# Designing a minibinder for a bacterial WD40 repeat protein

A glutamine stands out at this site, its amide able both to donate and to accept hydrogen bonds, in a loop that follows two glycines. It belongs to our target, a bacterial WD40 repeat domain-containing protein, or possibly one domain of it.

Target sequence: MRRLLVATLTTITLSAAHLLLTPTWSLSQAGGGQVTVTPTTDKVIAWSAAGGGVEESLQPGESIVTSGSRGHTGFVQTTHRLLGFSAGLRQWREVRLGVEERVGHHQLQPFLILAHTNQQVYGFQETRGHWTSVALGPNELVSQLRGHGHVAVAVTNERALGFSTYTGGFFDIAWTPQERVLSIDGGQNAMVVRTSSRTVIFKSQSNGWTEVR

Starting minibinder, 69 residues: MVTEEQLERFLEKALELGEADGYKEDFEDAYKGAKIVNETPEEIYQEAFRDVKSYFPELTDEEIEAMKR

In silico complex, binder last:
Amino acid sequence: MRRLLVATLTTITLSAAHLLLTPTWSLSQAGGGQVTVTPTTDKVIAWSAAGGGVEESLQPGESIVTSGSRGHTGFVQTTHRLLGFSAGLRQWREVRLGVEERVGHHQLQPFLILAHTNQQVYGFQETRGHWTSVALGPNELVSQLRGHGHVAVAVTNERALGFSTYTGGFFDIAWTPQERVLSIDGGQNAMVVRTSSRTVIFKSQSNGWTEVR
Amino acid sequence: MVTEEQLERFLEKALELGEADGYKEDFEDAYKGAKIVNETPEEIYQEAFRDVKSYFPELTDEEIEAMKR
Repeated sequence: MRRLLVATLTTITLSAAHLLLTPTWSLSQAGGGQVTVTPTTDKVIAWSAAGGGVEESLQPGESIVTSGSRGHTGFVQTTHRLLGFSAGLRQWREVRLGVEERVGHHQLQPFLILAHTNQQVYGFQETRGHWTSVALGPNELVSQLRGHGHVAVAVTNERALGFSTYTGGFFDIAWTPQERVLSIDGGQNAMVVRTSSRTVIFKSQSNGWTEVR
Repeated sequence: MVTEEQLERFLEKALELGEADGYKEDFEDAYKGAKIVNETPEEIYQEAFRDVKSYFPELTDEEIEAMKR
């Protein structure tokens, strides 16, 4: 979108260098809290536009399984724990995995992480800098994780678990016995789940699900 | 109360800002979602305003509000 405005350089004091540097860089200085995660053999380092690197040391025998970042949020899965980084708070936070806990999938979004294991669904709230969790029932399986920015959902064979970076953790809505999930849509601040019976919405600022129709 | 024209100018400016920092798809998804769950231009605007402030905390309210010009 930005164009070189050479035509405005009609005065003796006007120079192309002034116009090239000033107009080109002003919007990029607005920035966003983009996080980069750099793993090393003994630590992980999160970088953000708001400051220098923030380190989290690995324990002896701890190995990195995967890492990534999106927007204001950094994520590391190790053999021992899940790590979430908040750019806004400039801190790493952990949840420790149980001895037989096996990580399935995760969703990394600009302001949150969802992850599930064979035992739990974990959520990281970037804006609050902490993890929360919900235990899965003995026959409960996570089939989908979806998220957009500030809000996410984990769908299981028993319920939908809504998660927001803003509110106090997970909120669920249970399926009826014949109810099937048909689609999951949404945006930065709402997840919309359509089922064979109803449409339910979870909003990032709310403490529960709303049924539509 | 923001008009539909002001809303569209704000959203266009927000997409330009997001694109510069790699958030274009996030902001496009935001506006699609906001239009699904909100009924008025003002409601959509207030949600979009909060999203810009969340992604770009260095911007002041006045700077964000100017995007609807």

All structures and binding effects here are computed estimates that only experiments could confirm.

The glutamine is the target's Q188. In the starting model, the binder's D26 and A30 approach it from helix 2, and Y55 from helix 3. Each candidate is compared with the baseline, the best design up to that point. Mutations always refer to the binder.

## Candidate 1

D21K, A30S, P57T and E58F together are predicted to bind far worse than the baseline. In the starting design, D21 in helix 1 rests against the target's G31 and makes a backbone hydrogen bond with Q34. The binder's A30 meets Q188, while its loop residues P57 and E58 respectively contact H72 and graze Q29 and G32.

The mutant has no reliable placement on the target, so its new contacts are unknown. Charge reversal at 21 or a more flexible loop could contribute, but we cannot separate the effects.

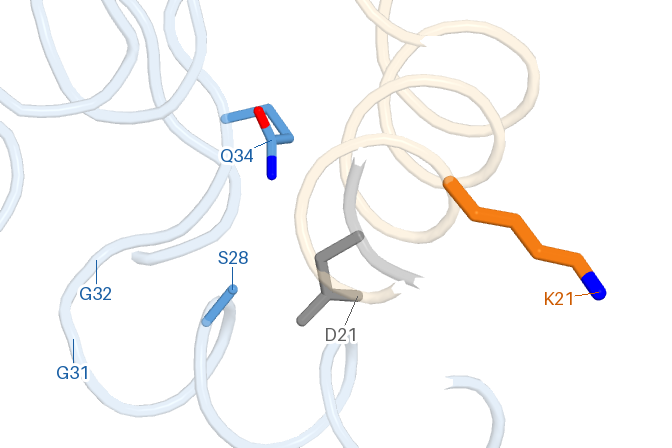
D21K near the target's S28, G31, G32 and Q34, with the old side chain gray, the new one orange and target residues blue. Throughout, dashed lines are the polar contacts of just the one model drawn; the discussion ignores those that don't recur across predictions.

## Candidate 2

Combining D26E, V37F, Y55K and P57D is expected to reduce affinity sharply. D26 normally forms a salt bridge with the target's R70 and a backbone hydrogen bond with Q188. V37, also in helix 2, lies against the target's A190, I201 and K203.

The binder's Y55 nestles among the target's P110, F111, H150 and Q188, hydrogen-bonding to Q188 and, through a backbone bond, to H72. Lysine lacks the flat ring that suits such neighbours, which may help explain why no dependable binding mode emerges.

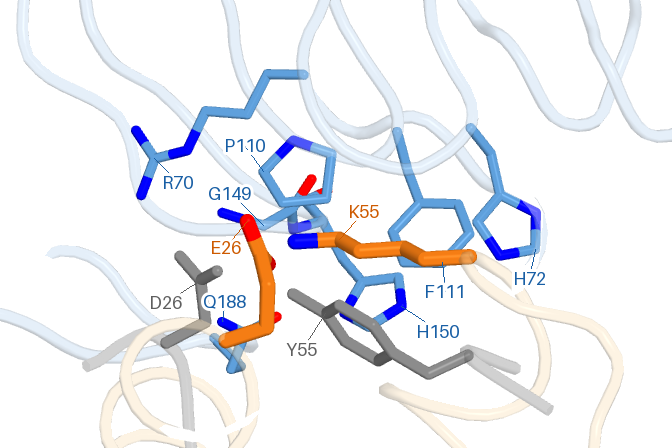
Y55K and D26E, laid onto the earlier pose, with the target's R70, H72, P110, F111, H150 and Q188.

## Candidate 3

The set E16Q, D26Y and P57G scores far below the baseline. E16 in helix 1 has no lasting target contact to lose. Tyrosine at 26, however, cannot supply the negative charge that pairs with the target's R70, and glycine at 57 removes the ring beside H72. Either loss might account for the uncertain placement of this binder.

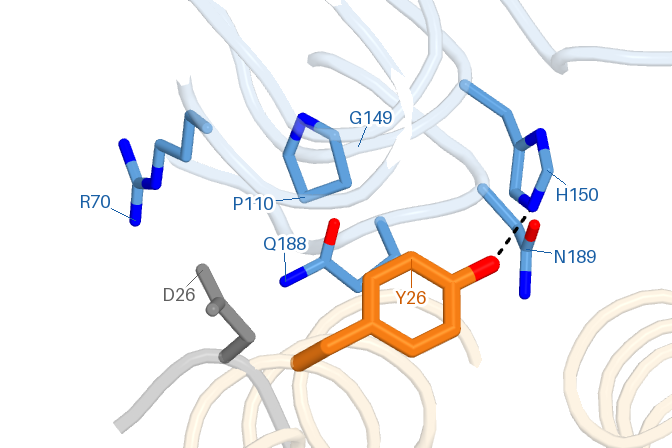
D26Y with the target's R70, P110, H150, Q188 and N189.

## Candidate 4

G22S, D26K, F56W and E58Y are predicted to be strongly deleterious as a group. Lysine puts a positive charge where aspartate faced the target's R70, so repulsion is plausible. The other mutations enlarge loop residues near the target: G22 brushes Q34, F56 leans on G32, and E58 skims Q29 and G32. Without a trustworthy model of the complex, crowding there remains conjecture.

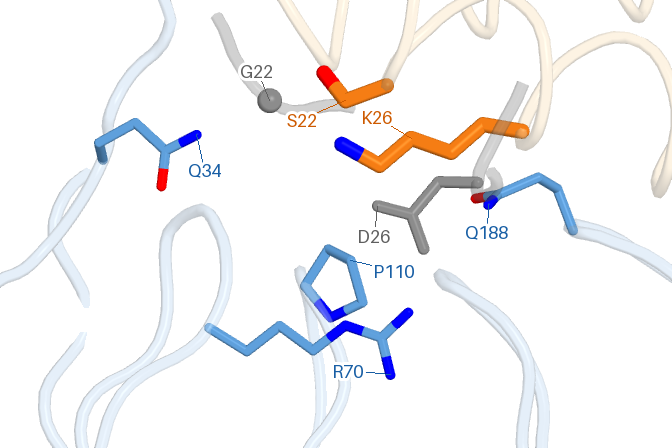
D26K and G22S, laid onto the earlier pose, near the target's Q34, R70, P110 and Q188.

## Candidate 5

With G22L, D29L and S54E, the binder is predicted to bind much worse. It adopts a shifted position, in which L22 makes no steady contact. L29 in helix 2 settles against the target's H148, which aspartate only grazed. In helix 3, E54 touches the target's F111 and H150 but lacks serine's hydrogen bond to H150.

Elsewhere, the binder's E39 gains a salt bridge with K203, while E47 loses its hydrogen bond and other contact with N189. The new contacts apparently fail to compensate for the lost ones.

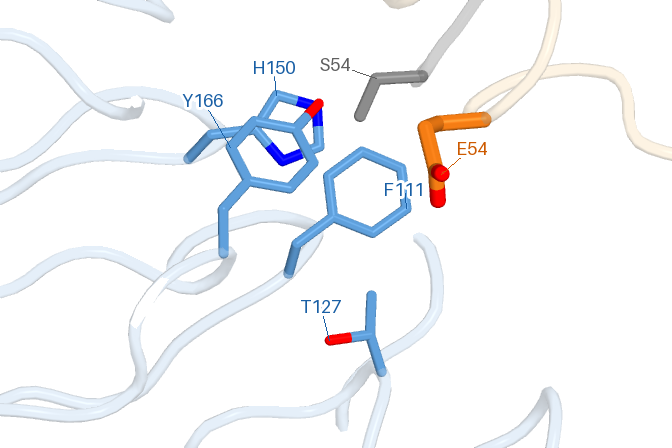
S54E among the target's F111, T127, H150 and Y166.

## Candidate 6

E16F, Y23E, D26Q and Y55T are predicted to impair binding severely. The baseline's Y23, in helix 2, lies against the target's Q34 and G71, and glutamate offers no comparable flat surface. Threonine is probably too short to fill the place of Y55 beside P110 and F111, while glutamine at 26 has no charge for R70. With all these changed at once, the model finds no convincing placement.

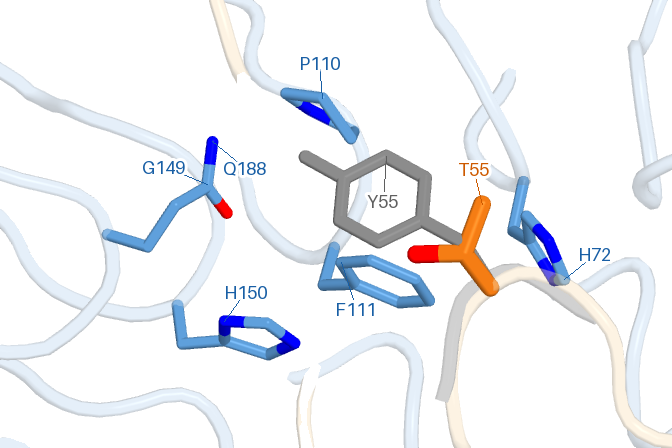
Y55T, laid onto the earlier pose, with the target's H72, P110, F111, H150 and Q188.

## Candidate 7

A large drop in affinity is expected from D29S, E47H and P57S. Like aspartate, S29 only skims the target's H148 and G186 to Q188. H47 in helix 3 loses glutamate's hydrogen bond to N189, and S57 hardly reaches H72.

The binder shifts, bringing its R50 against the target's Y166 and its D51 against Q188, but pulling F56 off G32. Loosening both helix 3 and the following loop may outweigh those gains.

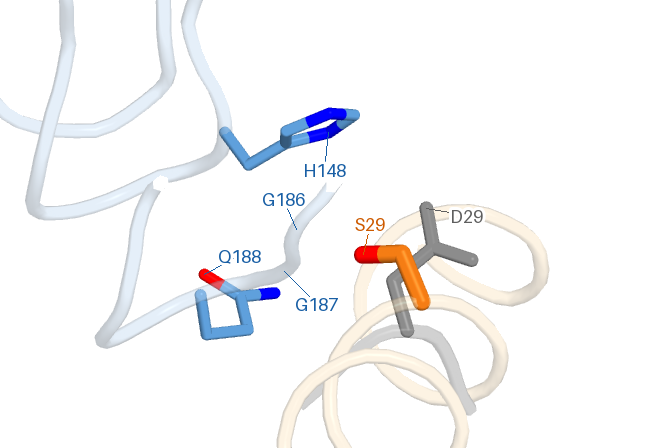
D29S beside the target's H148, G186, G187 and Q188.

## Candidate 8

The combination A20E, A30L, P41E and M67L is predicted to improve binding. E20 in helix 1 just reaches the target's T8, where alanine had no steady contact. L30 touches Q188 more lightly than alanine did. Positions 41 and 67, in helices 3 and 4, make no persistent contact before or after.

The mutated residues' contacts do not explain the gain. The binder does shift, placing its I36 against the target's G186, which may help. All four mutations pass into the new baseline.

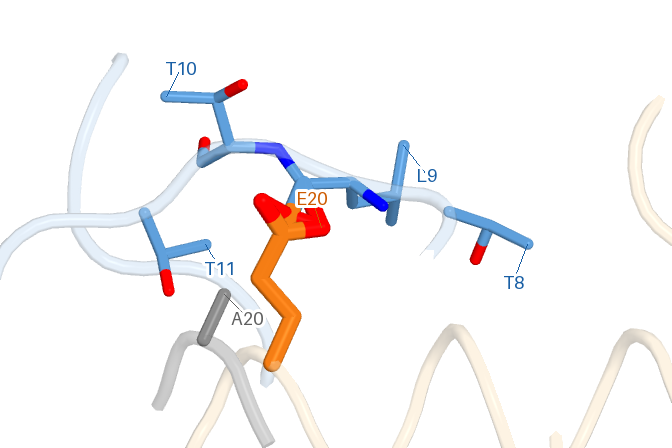
A20E near the target's T8, L9, T10 and T11.

## Candidate 9

L11V, E47K and Y55E give a design that scores far below the new baseline. L11 in helix 1 has no regular contact with the target. E47K removes the carboxylate that hydrogen-bonds to the target's N189, and Y55E substitutes a charge for the ring beside P110 and F111. No reliable complex is obtained, consistent with helix 3 losing its hold.

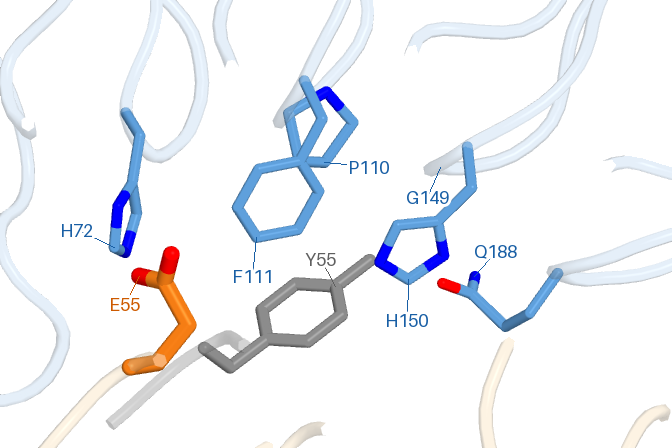
Y55E, laid onto the earlier pose, with the target's H72, P110, F111, H150 and Q188.

## Candidate 10

Binding is predicted to be far worse with G22Q, D26W and V37E. Glutamine adds bulk near the target's Q34, and tryptophan removes the charge partner of R70. V37 contacts the target's K203 in this baseline, so glutamate might seem a good match. The binder's position is too uncertain to tell whether that pair forms, and V37E cannot be judged apart from its companions.

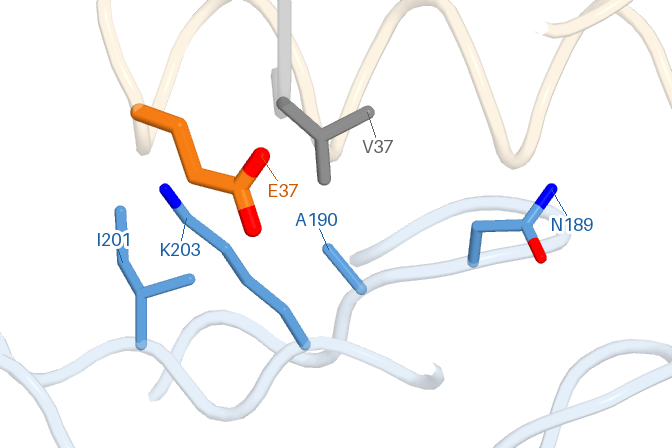
V37E, laid onto the earlier pose, near the target's N189, A190, I201 and K203.

## Candidate 11

E20W, E28W, S54L and Y55H are expected to reduce affinity greatly. The tryptophans replace residues with little or no target contact. S54 now lies against the target's F111, where leucine needs more room. Histidine at 55 keeps an aromatic ring, but is smaller and lacks tyrosine's hydroxyl. The absence of a credible binding mode may reflect a poor fit at these adjacent positions.

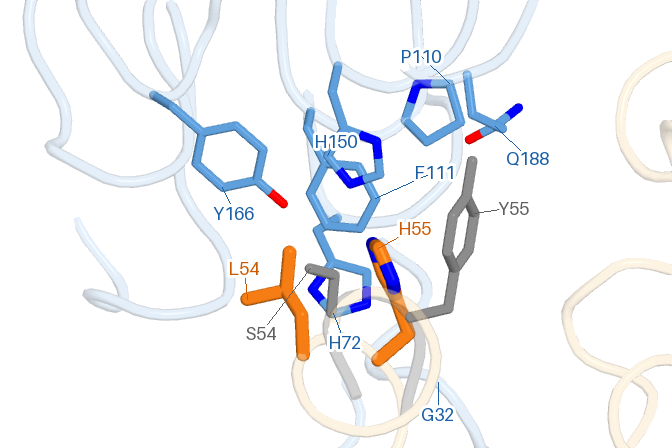
Y55H and S54L, laid onto the earlier pose, with the target's H72, P110, F111, H150, Y166 and Q188.

## Candidate 12

For E16L, D26E, E28D and Y55K, the predicted effect is strongly deleterious. Neither E16 nor E28 holds a steady target contact, and the variant again has no dependable placement. Glutamate at 26 preserves the charge facing the target's R70 but extends it by a methylene group. Since D26E accompanies Y55K both here and in candidate 2, we cannot say whether that extra length alone matters.

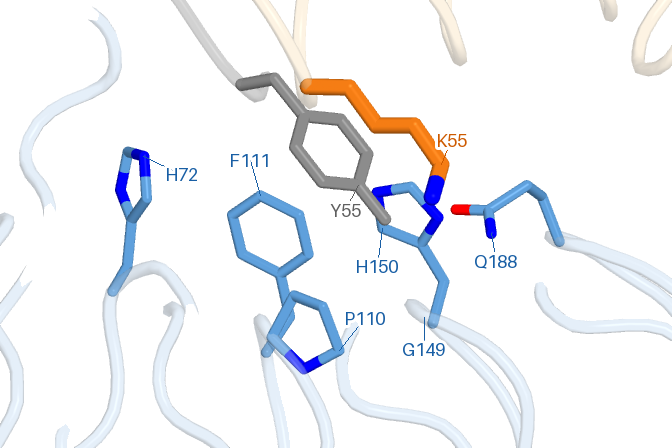
Y55K, laid onto the earlier pose, among the target's H72, P110, F111, H150 and Q188.

## Candidate 13

Introducing E20D, Y23A, E47P and Y55R is predicted to impair binding heavily. In this baseline, Y23 hydrogen-bonds to the backbone of the target's G32 besides touching Q34 and G71, and alanine removes most of that side chain. Proline at 47 gives up the carboxylate facing N189 and may distort helix 3. Arginine at 55 is unlikely to reproduce tyrosine's fit. The binder cannot be placed with confidence.

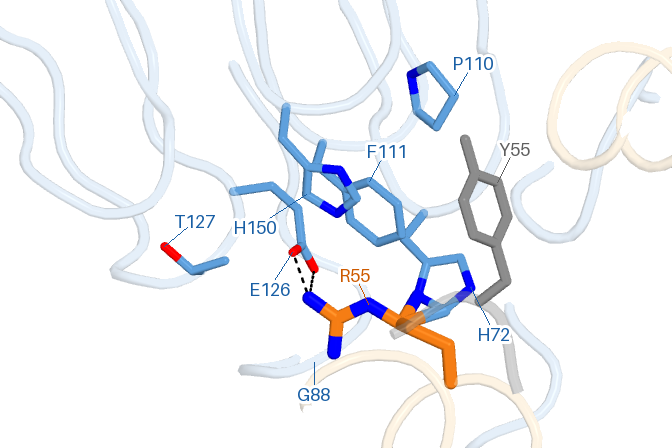
Y55R with the target's H72, P110, F111, E126, T127 and H150.

## Candidate 14

The mutant carrying K24F, G33D and E47R scores below the baseline. Position 24 stays out of steady contact. G33 in helix 2 only grazes the target's G187 and Q188, whereas D33 presses against G187 to N189, hydrogen-bonding to the backbone of Q188 and N189 and also to the N189 side chain.

The binder shifts, and R47 touches N189 without glutamate's hydrogen bond. That loss, or the cost of burying a charge at 33, may offset the added bonds.

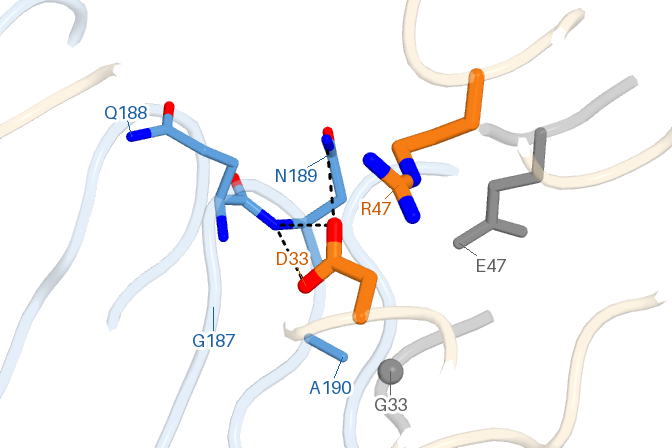
G33D and E47R beside the target's G187, Q188, N189 and A190.

## Candidate 15

Q6E, D21N and E39D are expected to enhance affinity. Position 6 in helix 1 and position 39 in a loop have no lasting target contact in either form. N21, neutral and about the size of aspartate, keeps the backbone hydrogen bond with the target's Q34 but leaves G31.

As the binder shifts, its Y23 gains contact with G32 and its S54 parts from F111. A closer fit to the glycine-rich loop might help, though no single mutation can be credited. All three are kept.

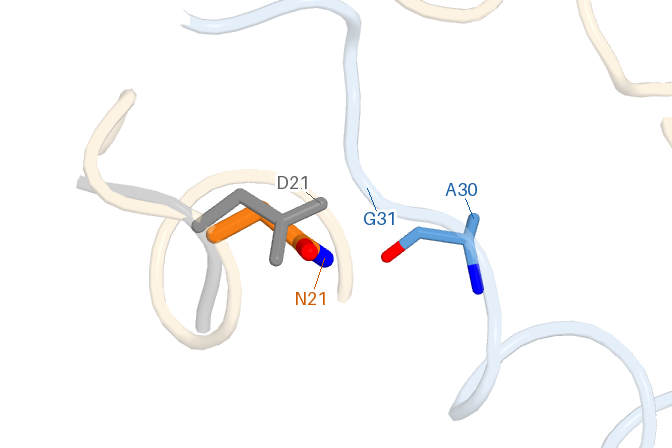
D21N, with the old binder laid onto the new pose, near the target's A30 and G31.

## What this target wants from a binder

Candidate 15 is the best design overall, with a confidently modelled interface and far better predicted binding than the start. It carries Q6E, A20E, D21N, A30L, E39D, P41E and M67L.

Final sequence: MVTEEELERFLEKALELGEENGYKEDFEDLYKGAKIVNDTEEEIYQEAFRDVKSYFPELTDEEIEALKR

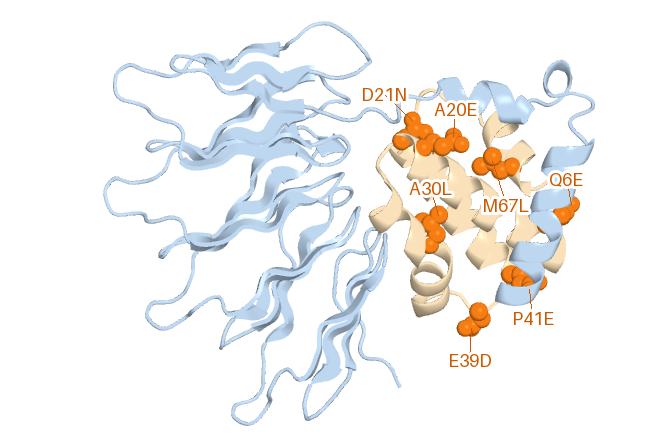
The final complex, with the target pale blue, the binder pale orange and side chains that differ from the start as orange spheres.

The predictions favor keeping a short acidic side chain at binder position 26, paired with the target's R70, and tyrosine at 55, among P110, F111, H150 and Q188. Every candidate that alters either loses a reliable binding mode, although always with other mutations present.

Along helix 3, the models favor acidic E47 and D51 for hydrogen bonds to the target's N189, and small, polar S54 for H150. In helix 2, nonpolar I36 meets G186 and V192, and V37 meets K203.

The target's glycine-rich loop, from A30 to Q34, is met by the binder's N21, aromatic Y23 and F56, and E58, which hydrogen-bonds to the G31 and G32 backbone. Nearby, the binder's P57 and L59 offer nonpolar surface to H72 and L27.

The predictions thus argue against replacing D26, Y55, Y23, E47 or P57, and against enlarging G22 or S54. They favor preserving this core while varying its margins, and give no assurance that extra contacts alone will improve binding.